# Antibody Fv variants against a Methanohalophilus cell surface protein

Target, a cell surface protein from Methanohalophilus: MADTLTVDGSQGADYRSMQQAVNNATSGDTILVYPGNYTESVYINKKLTIISKSGNPADTIVNAAIISDRHHIETDDVFNVNADGVVISGFTSFFHSKSH

Starting Fv, with heavy chain (HC) and light chain (LC) each numbered sequentially: VH: EVQLVQSGAEVKKPGSSVKVSCKASGGTFRNYAYSWVRQAPGQGLEWMGGIILSIDMINYAQKFQGRVTITADESTSTAYMELSSLRSEDTAVYYCARESDNPFNALDSWGQGTLVTVSS VL: NFMLTQPHSVSESPGKTVTISCTRSSGSISDLNVYWYQQRPGSAPTTVIYRNTNRPSGVPDRFSGSIDSSSNSASLTISGLKTEDEADYYCQSAEADTKEAVFGGGTKLTVL

All structures and binding effects described here are predicted by computation, and none has been measured.

## The HC CDR3 loop

The first mutant has phenylalanine in place of HC Glu99 and threonine in place of HC Pro103, and computed binding goes down sharply. In the starting Fv, HC Glu99 forms a salt bridge with target Arg16, and HC Pro103 rests against target Tyr15. The mutant cannot be placed reliably on the target, so its contacts are unknown, but phenylalanine has no charge to pair with arginine. The starting Fv remains the working design.

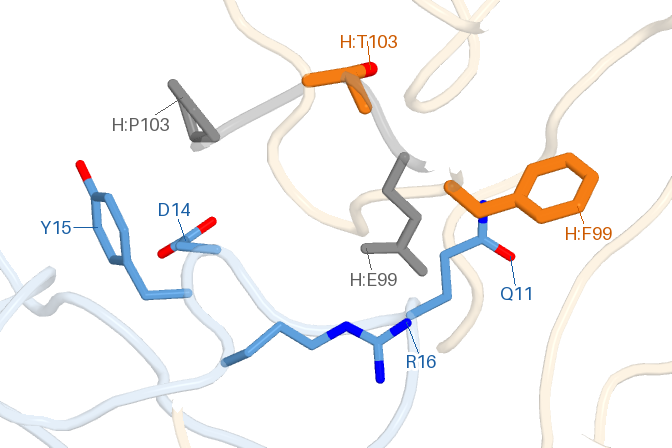
Phenylalanine in place of HC Glu99 and threonine in place of HC Pro103 are laid onto the earlier pose, with old side chains gray, new ones orange and target Gln11, Asp14, Tyr15 and Arg16 blue. Only one of the repeated predictions is pictured each time, with dashes for its possible hydrogen bonds; the description keeps to bonds found in a majority of the models.

Threonine in place of HC Pro103, now with asparagine in place of HC Phe104, is expected to enhance affinity. Threonine lies against target Tyr15 as proline does, and neither residue at HC 104 makes a lasting contact. LC Asn33 and LC Arg51 lose their packing against target Gly12 and Asp14, respectively, so the contacts do not explain the gain. Both swaps enter the working design. That threonine is tolerated here suggests HC Phe99 is the liability in the first mutant.

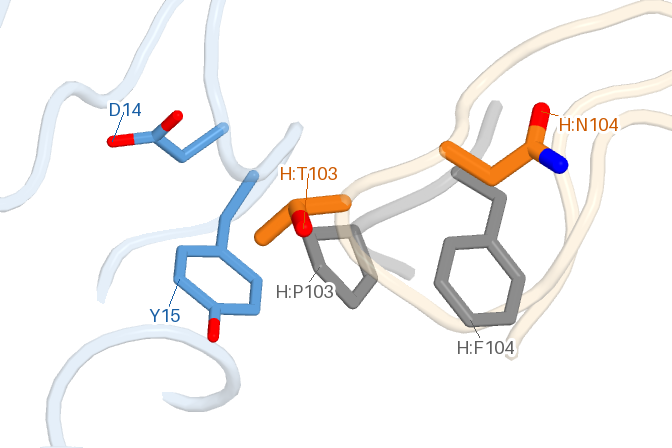
Threonine in place of HC Pro103 and asparagine in place of HC Phe104 appear with target Asp14 and Tyr15.

## HC CDR2 and the CDR3 loops

With tyrosine in place of HC Asp56 and lysine in place of LC Ala94, the modelled interface deteriorates severely. HC Asp56 normally touches target Thr39, and LC Ala94 sits against target Gln11. No dependable pose emerges for the mutant. Both new side chains are larger and could crowd the interface, but their effects cannot be separated, and neither is kept.

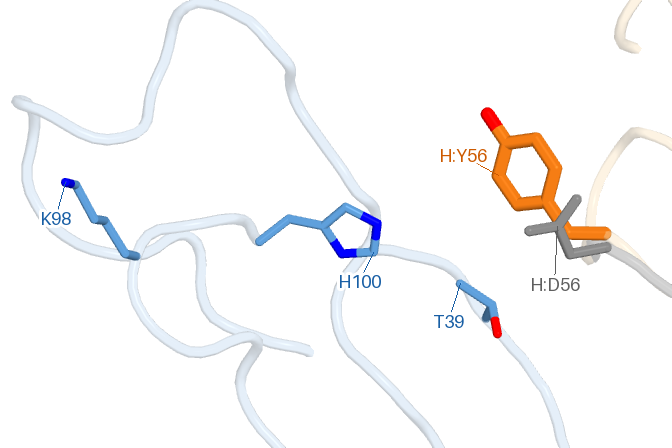
Tyrosine in place of HC Asp56 is shown with target Thr39, Lys98 and His100.

Histidine in place of HC Ser54 leaves computed binding about level. Serine only grazes target Ser17, Thr39 and Glu40, whereas histidine reaches Gln20 in a target helix, packing against it and forming a hydrogen bond. Other contacts appear too, including one between LC Ala96 and target Tyr34. These additions bring no clear predicted benefit, and the working design keeps serine.

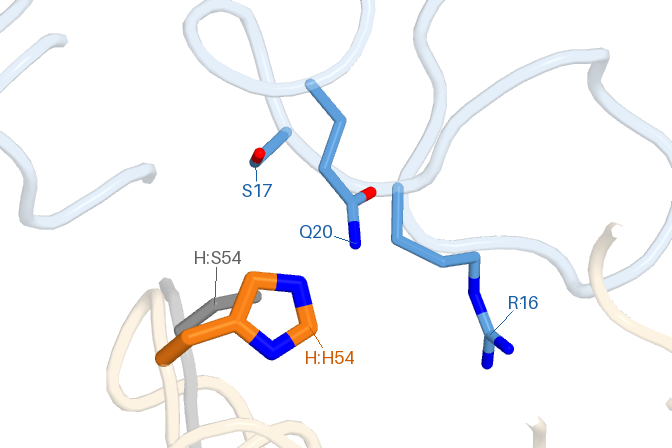
Histidine in place of HC Ser54 is drawn near target Arg16, Ser17 and Gln20.

Expected affinity is essentially unchanged by isoleucine in place of HC Thr103. Threonine leans on target Tyr15, while isoleucine has no persistent partner, which suggests that this contact contributes little. Threonine stays.

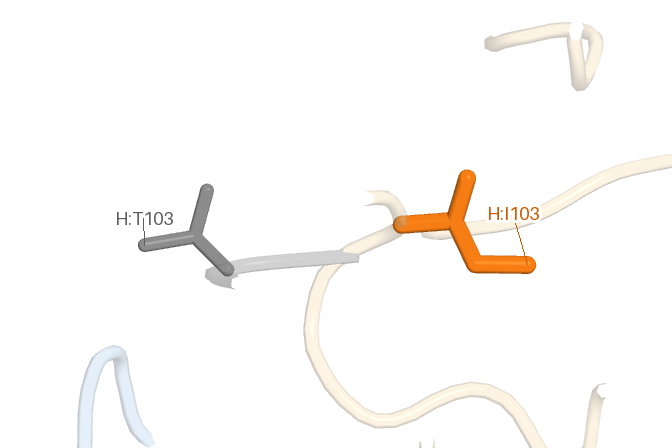
Isoleucine in place of HC Thr103 is shown with the earlier binder laid onto the new pose.

## Around the target loop from Gly9 to Arg16

Leucine in place of HC Ile52, together with lysine in place of HC Asn105, is predicted to destabilize the complex. Isoleucine touches target Gly9 and Arg16, but leucine meets only Arg16. Lysine preserves the backbone hydrogen bonds with target Gln11 and Ala13 and adds packing against Gln11. Although some contacts form elsewhere, HC Ile55 loses its packing with target Glu40, as does HC Asp56 with target Thr39. A poorer seating of HC CDR2 may be responsible, and both swaps are dropped.

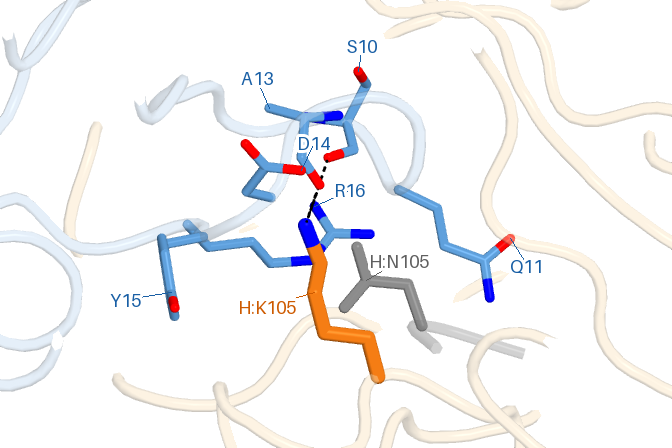
Lysine in place of HC Asn105 appears with target loop residues including Gln11, Ala13 and Asp14.

A mutant with leucine in place of HC Ile52 and valine in place of LC Arg51 is expected to be a much weaker binder. In the working design, HC Ile52 contacts target Gly9 and Arg16, and LC Arg51 forms a salt bridge with target Asp14. The mutant's pose is too uncertain to interpret. A short, neutral valine cannot maintain that bridge, though leucine may share the blame. The working design stands.

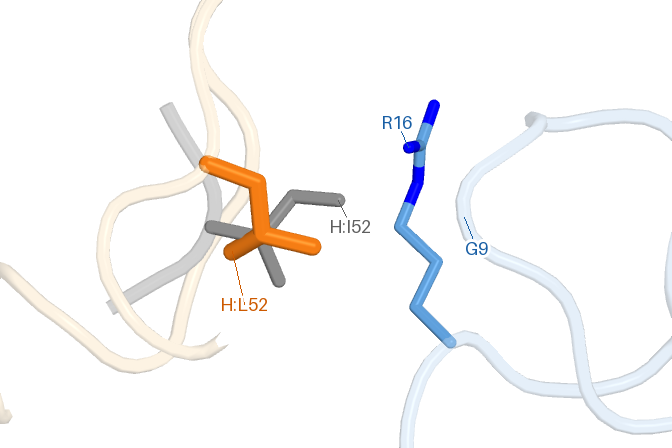
Leucine in place of HC Ile52 is shown beside target Gly9 and Arg16.

The next mutant combines aspartate in place of HC Asn31, leucine in place of HC Ser54 and serine in place of HC Glu99, and computed binding goes down steeply. Before the swaps, the HC Asn31 backbone hydrogen-bonds to target Gln20, HC Ser54 makes only glancing contact, and HC Glu99 pairs with target Arg16. Afterwards the Fv has no trustworthy placement, and none of the swaps is retained. Loss of the charge at HC 99 is again a plausible cause, although it is not isolated.

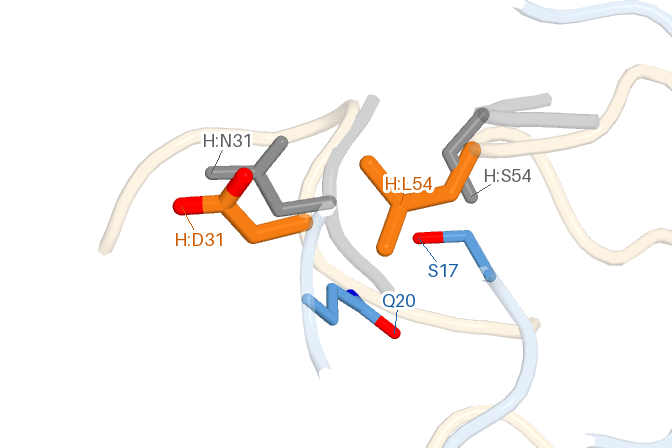
Leucine in place of HC Ser54 and aspartate in place of HC Asn31 are laid onto the earlier pose near target Ser17 and Gln20.

## The target strand from Tyr38 to Glu40

Serine in place of HC Ile55, tyrosine in place of LC Gln92 and asparagine in place of LC Glu95 are together expected to reduce affinity greatly. HC Ile55 nestles among target Arg16, Ser17, Tyr38 and Glu40, with a main-chain hydrogen bond to target Thr39. LC Gln92 hydrogen-bonds to target Gln11, and LC Glu95 just brushes target Ser10. The new contacts cannot be assigned, but serine would offer less nonpolar surface and tyrosine might crowd target Gln11. The mutant is set aside.

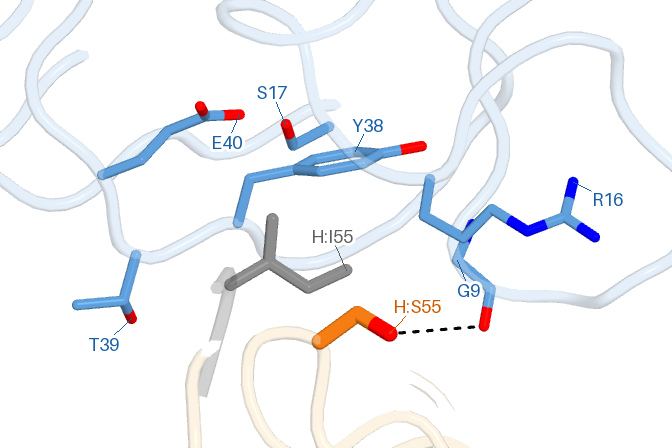
Serine in place of HC Ile55 is drawn with target Arg16, Ser17, Tyr38, Thr39 and Glu40.

Leucine in place of HC Ile55, as the only swap, is predicted to destabilize the complex severely. Isoleucine's fit against the target strand gives way to an unresolved pose. The residues match in size and are similarly hydrophobic, so shape is the likely issue: isoleucine branches at the beta carbon, and leucine one carbon farther out. Leucine is not adopted.

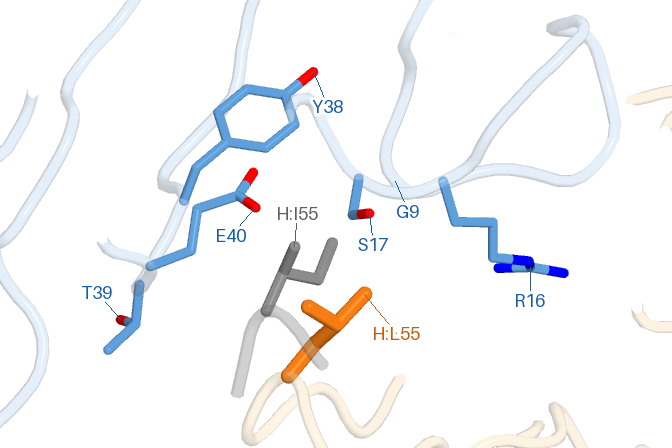
Leucine in place of HC Ile55 appears with target Arg16, Ser17, Tyr38, Thr39 and Glu40.

With valine in place of HC Ile55, the modelled interface improves. Valine retains the packing against target Ser17, Tyr38 and Glu40 and the main-chain bond to Thr39, giving up only the Arg16 contact. It is beta-branched like isoleucine but one carbon smaller, so the site appears to prefer compact bulk close to the backbone. Valine joins the working design.

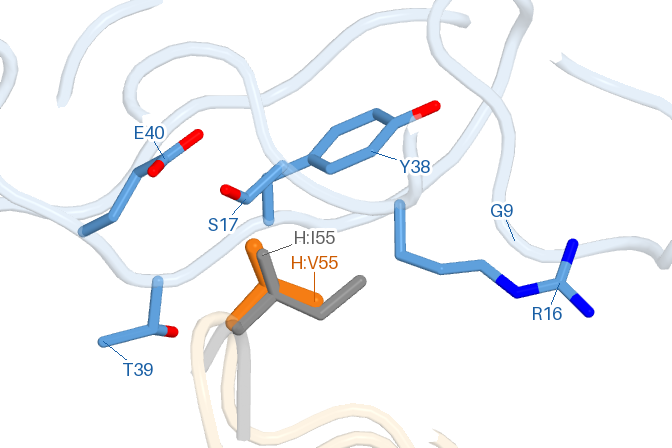
Valine in place of HC Ile55 is shown with target Arg16, Ser17, Tyr38, Thr39 and Glu40.

## The CDR2 loops at target Gly9, Asp14 and Arg16

Threonine in place of HC Ile52, threonine in place of HC Ser54 and proline in place of HC Ala106 make computed binding go up. HC Thr52 still packs against target Gly9 and Arg16, and now hydrogen-bonds to Arg16 and to the Gly9 backbone. HC Thr54 remains marginal, and HC Pro106 loses alanine's faint contact with target Gln11.

The pose also shifts. HC Ala33 meets target Arg16, HC Trp47 meets target Gln11, and the LC Asp31 backbone bonds to target Tyr34, while HC Asn105 loses its backbone bond to target Gln11. The new hydroxyl at HC 52 offers a reasonable explanation, but this mutant alone cannot assign credit. All three swaps are carried forward.

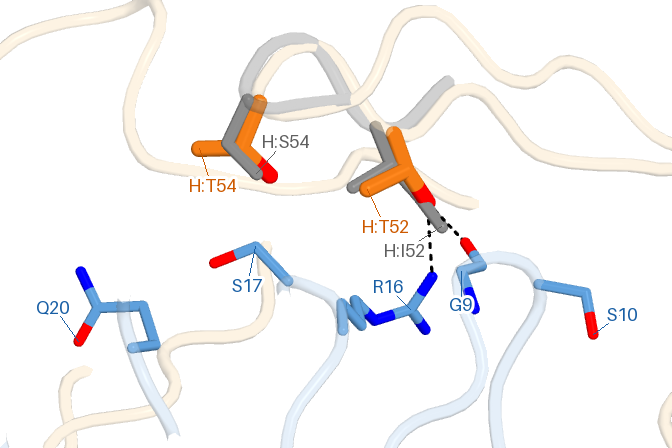
Threonines in place of HC Ile52 and HC Ser54 are drawn with target Gly9, Ser10, Arg16, Ser17 and Gln20.

Restoring isoleucine in place of both HC Thr52 and HC Val55 is expected to reduce affinity. HC Ile52 touches target Gly9 and Arg16 without threonine's hydrogen bonds, while HC Ile55 makes the same contacts as valine. Elsewhere HC Met57 parts from target Tyr38, and HC Thr103 gains contacts with target Arg16 and Gln20. The missing bonds at HC 52 may account for part of the decline, and the working design is unchanged.

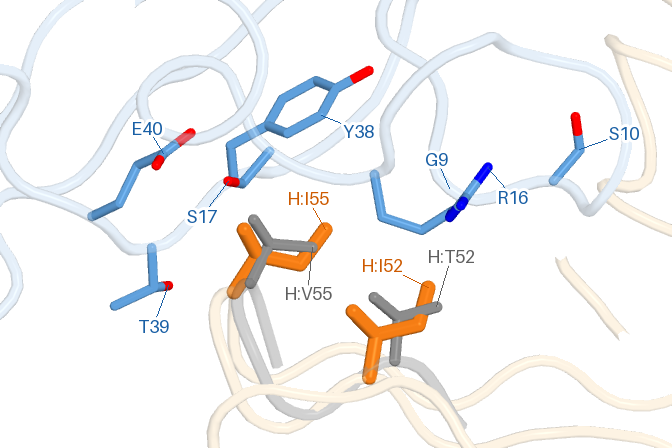
Isoleucines in place of HC Thr52 and HC Val55 appear with target Gly9, Arg16, Ser17 and Tyr38 to Glu40.

With histidine in place of LC Arg51 and valine in place of LC Ala94, the modelled interface deteriorates badly. In the working design, LC Arg51 lies against target Asp14 and hydrogen-bonds to its backbone, and LC Ala94 abuts target Gln11. No convincing pose is found for the mutant. Histidine may lack the reach or charge of arginine, and valine may be too bulky. Neither swap is kept.

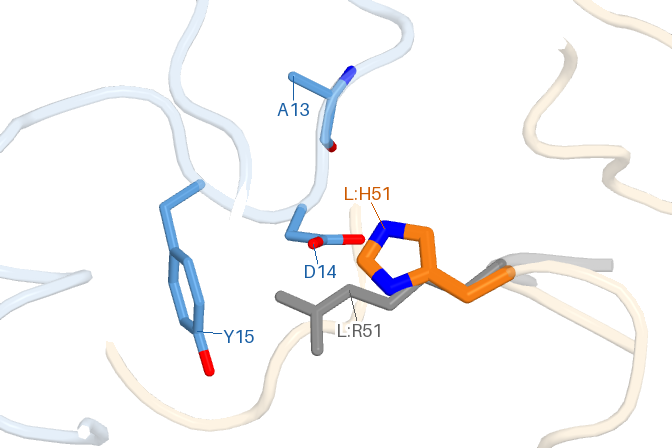
Histidine in place of LC Arg51 is shown near target Ala13, Asp14 and Tyr15.

A mutant with only isoleucine in place of HC Thr52 is expected to be a weaker binder. Packing against target Gly9 and Arg16 persists, but the hydrogen bonds to both disappear. HC Ala33 also leaves target Arg16 and HC Trp47 leaves target Gln11, and new contacts with target Gln11 and Gly12 apparently do not compensate. This comparison isolates a predicted benefit of threonine, probably through its hydroxyl, and HC Thr52 stays.

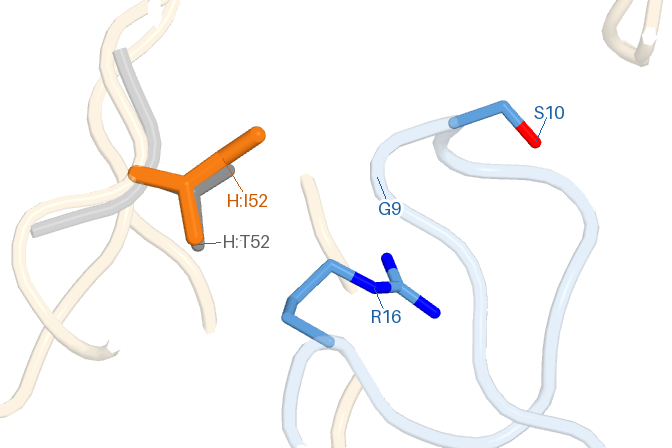
Isoleucine in place of HC Thr52 is drawn with target Gly9, Ser10 and Arg16.

## The whole interface

The best design overall carries Thr52, Thr54, Val55, Thr103, Asn104 and Pro106, all on the HC. It is expected to be a much stronger binder than the starting Fv, although its modelled interface is only moderately certain.

Its sequence: VH: EVQLVQSGAEVKKPGSSVKVSCKASGGTFRNYAYSWVRQAPGQGLEWMGGITLTVDMINYAQKFQGRVTITADESTSTAYMELSSLRSEDTAVYYCARESDNTNNPLDSWGQGTLVTVSS VL: NFMLTQPHSVSESPGKTVTISCTRSSGSISDLNVYWYQQRPGSAPTTVIYRNTNRPSGVPDRFSGSIDSSSNSASLTISGLKTEDEADYYCQSAEADTKEAVFGGGTKLTVL

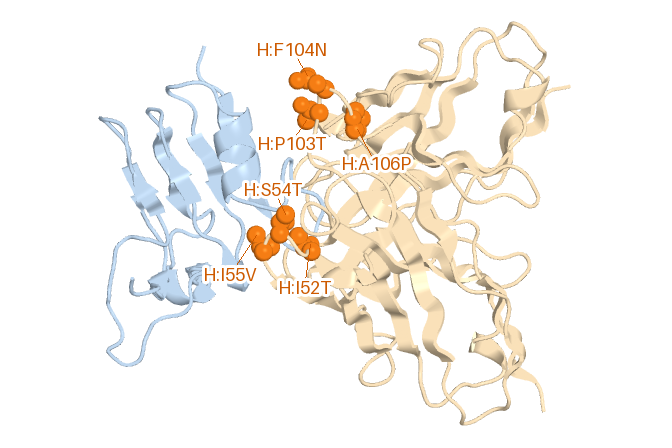
The final complex shows the target in pale blue, the binder in pale orange and side chains that differ from the start as orange spheres.

The predictions favor a binder that holds both the target loop from Gly9 to Ser17 and the target strand around Thr39. The clearest preferences lie in HC CDR2. HC 52 does best with threonine, which can both pack and hydrogen-bond at target Gly9 and Arg16. HC 55 favors a compact, beta-branched hydrophobic residue, with valine ahead of isoleucine and leucine far behind.

Evidence from combined swaps is less direct. It supports keeping an acidic HC 99 opposite target Arg16, a long basic LC 51 beside target Asp14 and a small LC 94 against target Gln11. HC 54 and HC 103 appear more permissive. The predictions argue against removing those charges, enlarging LC 94 or giving up beta branching at HC 55.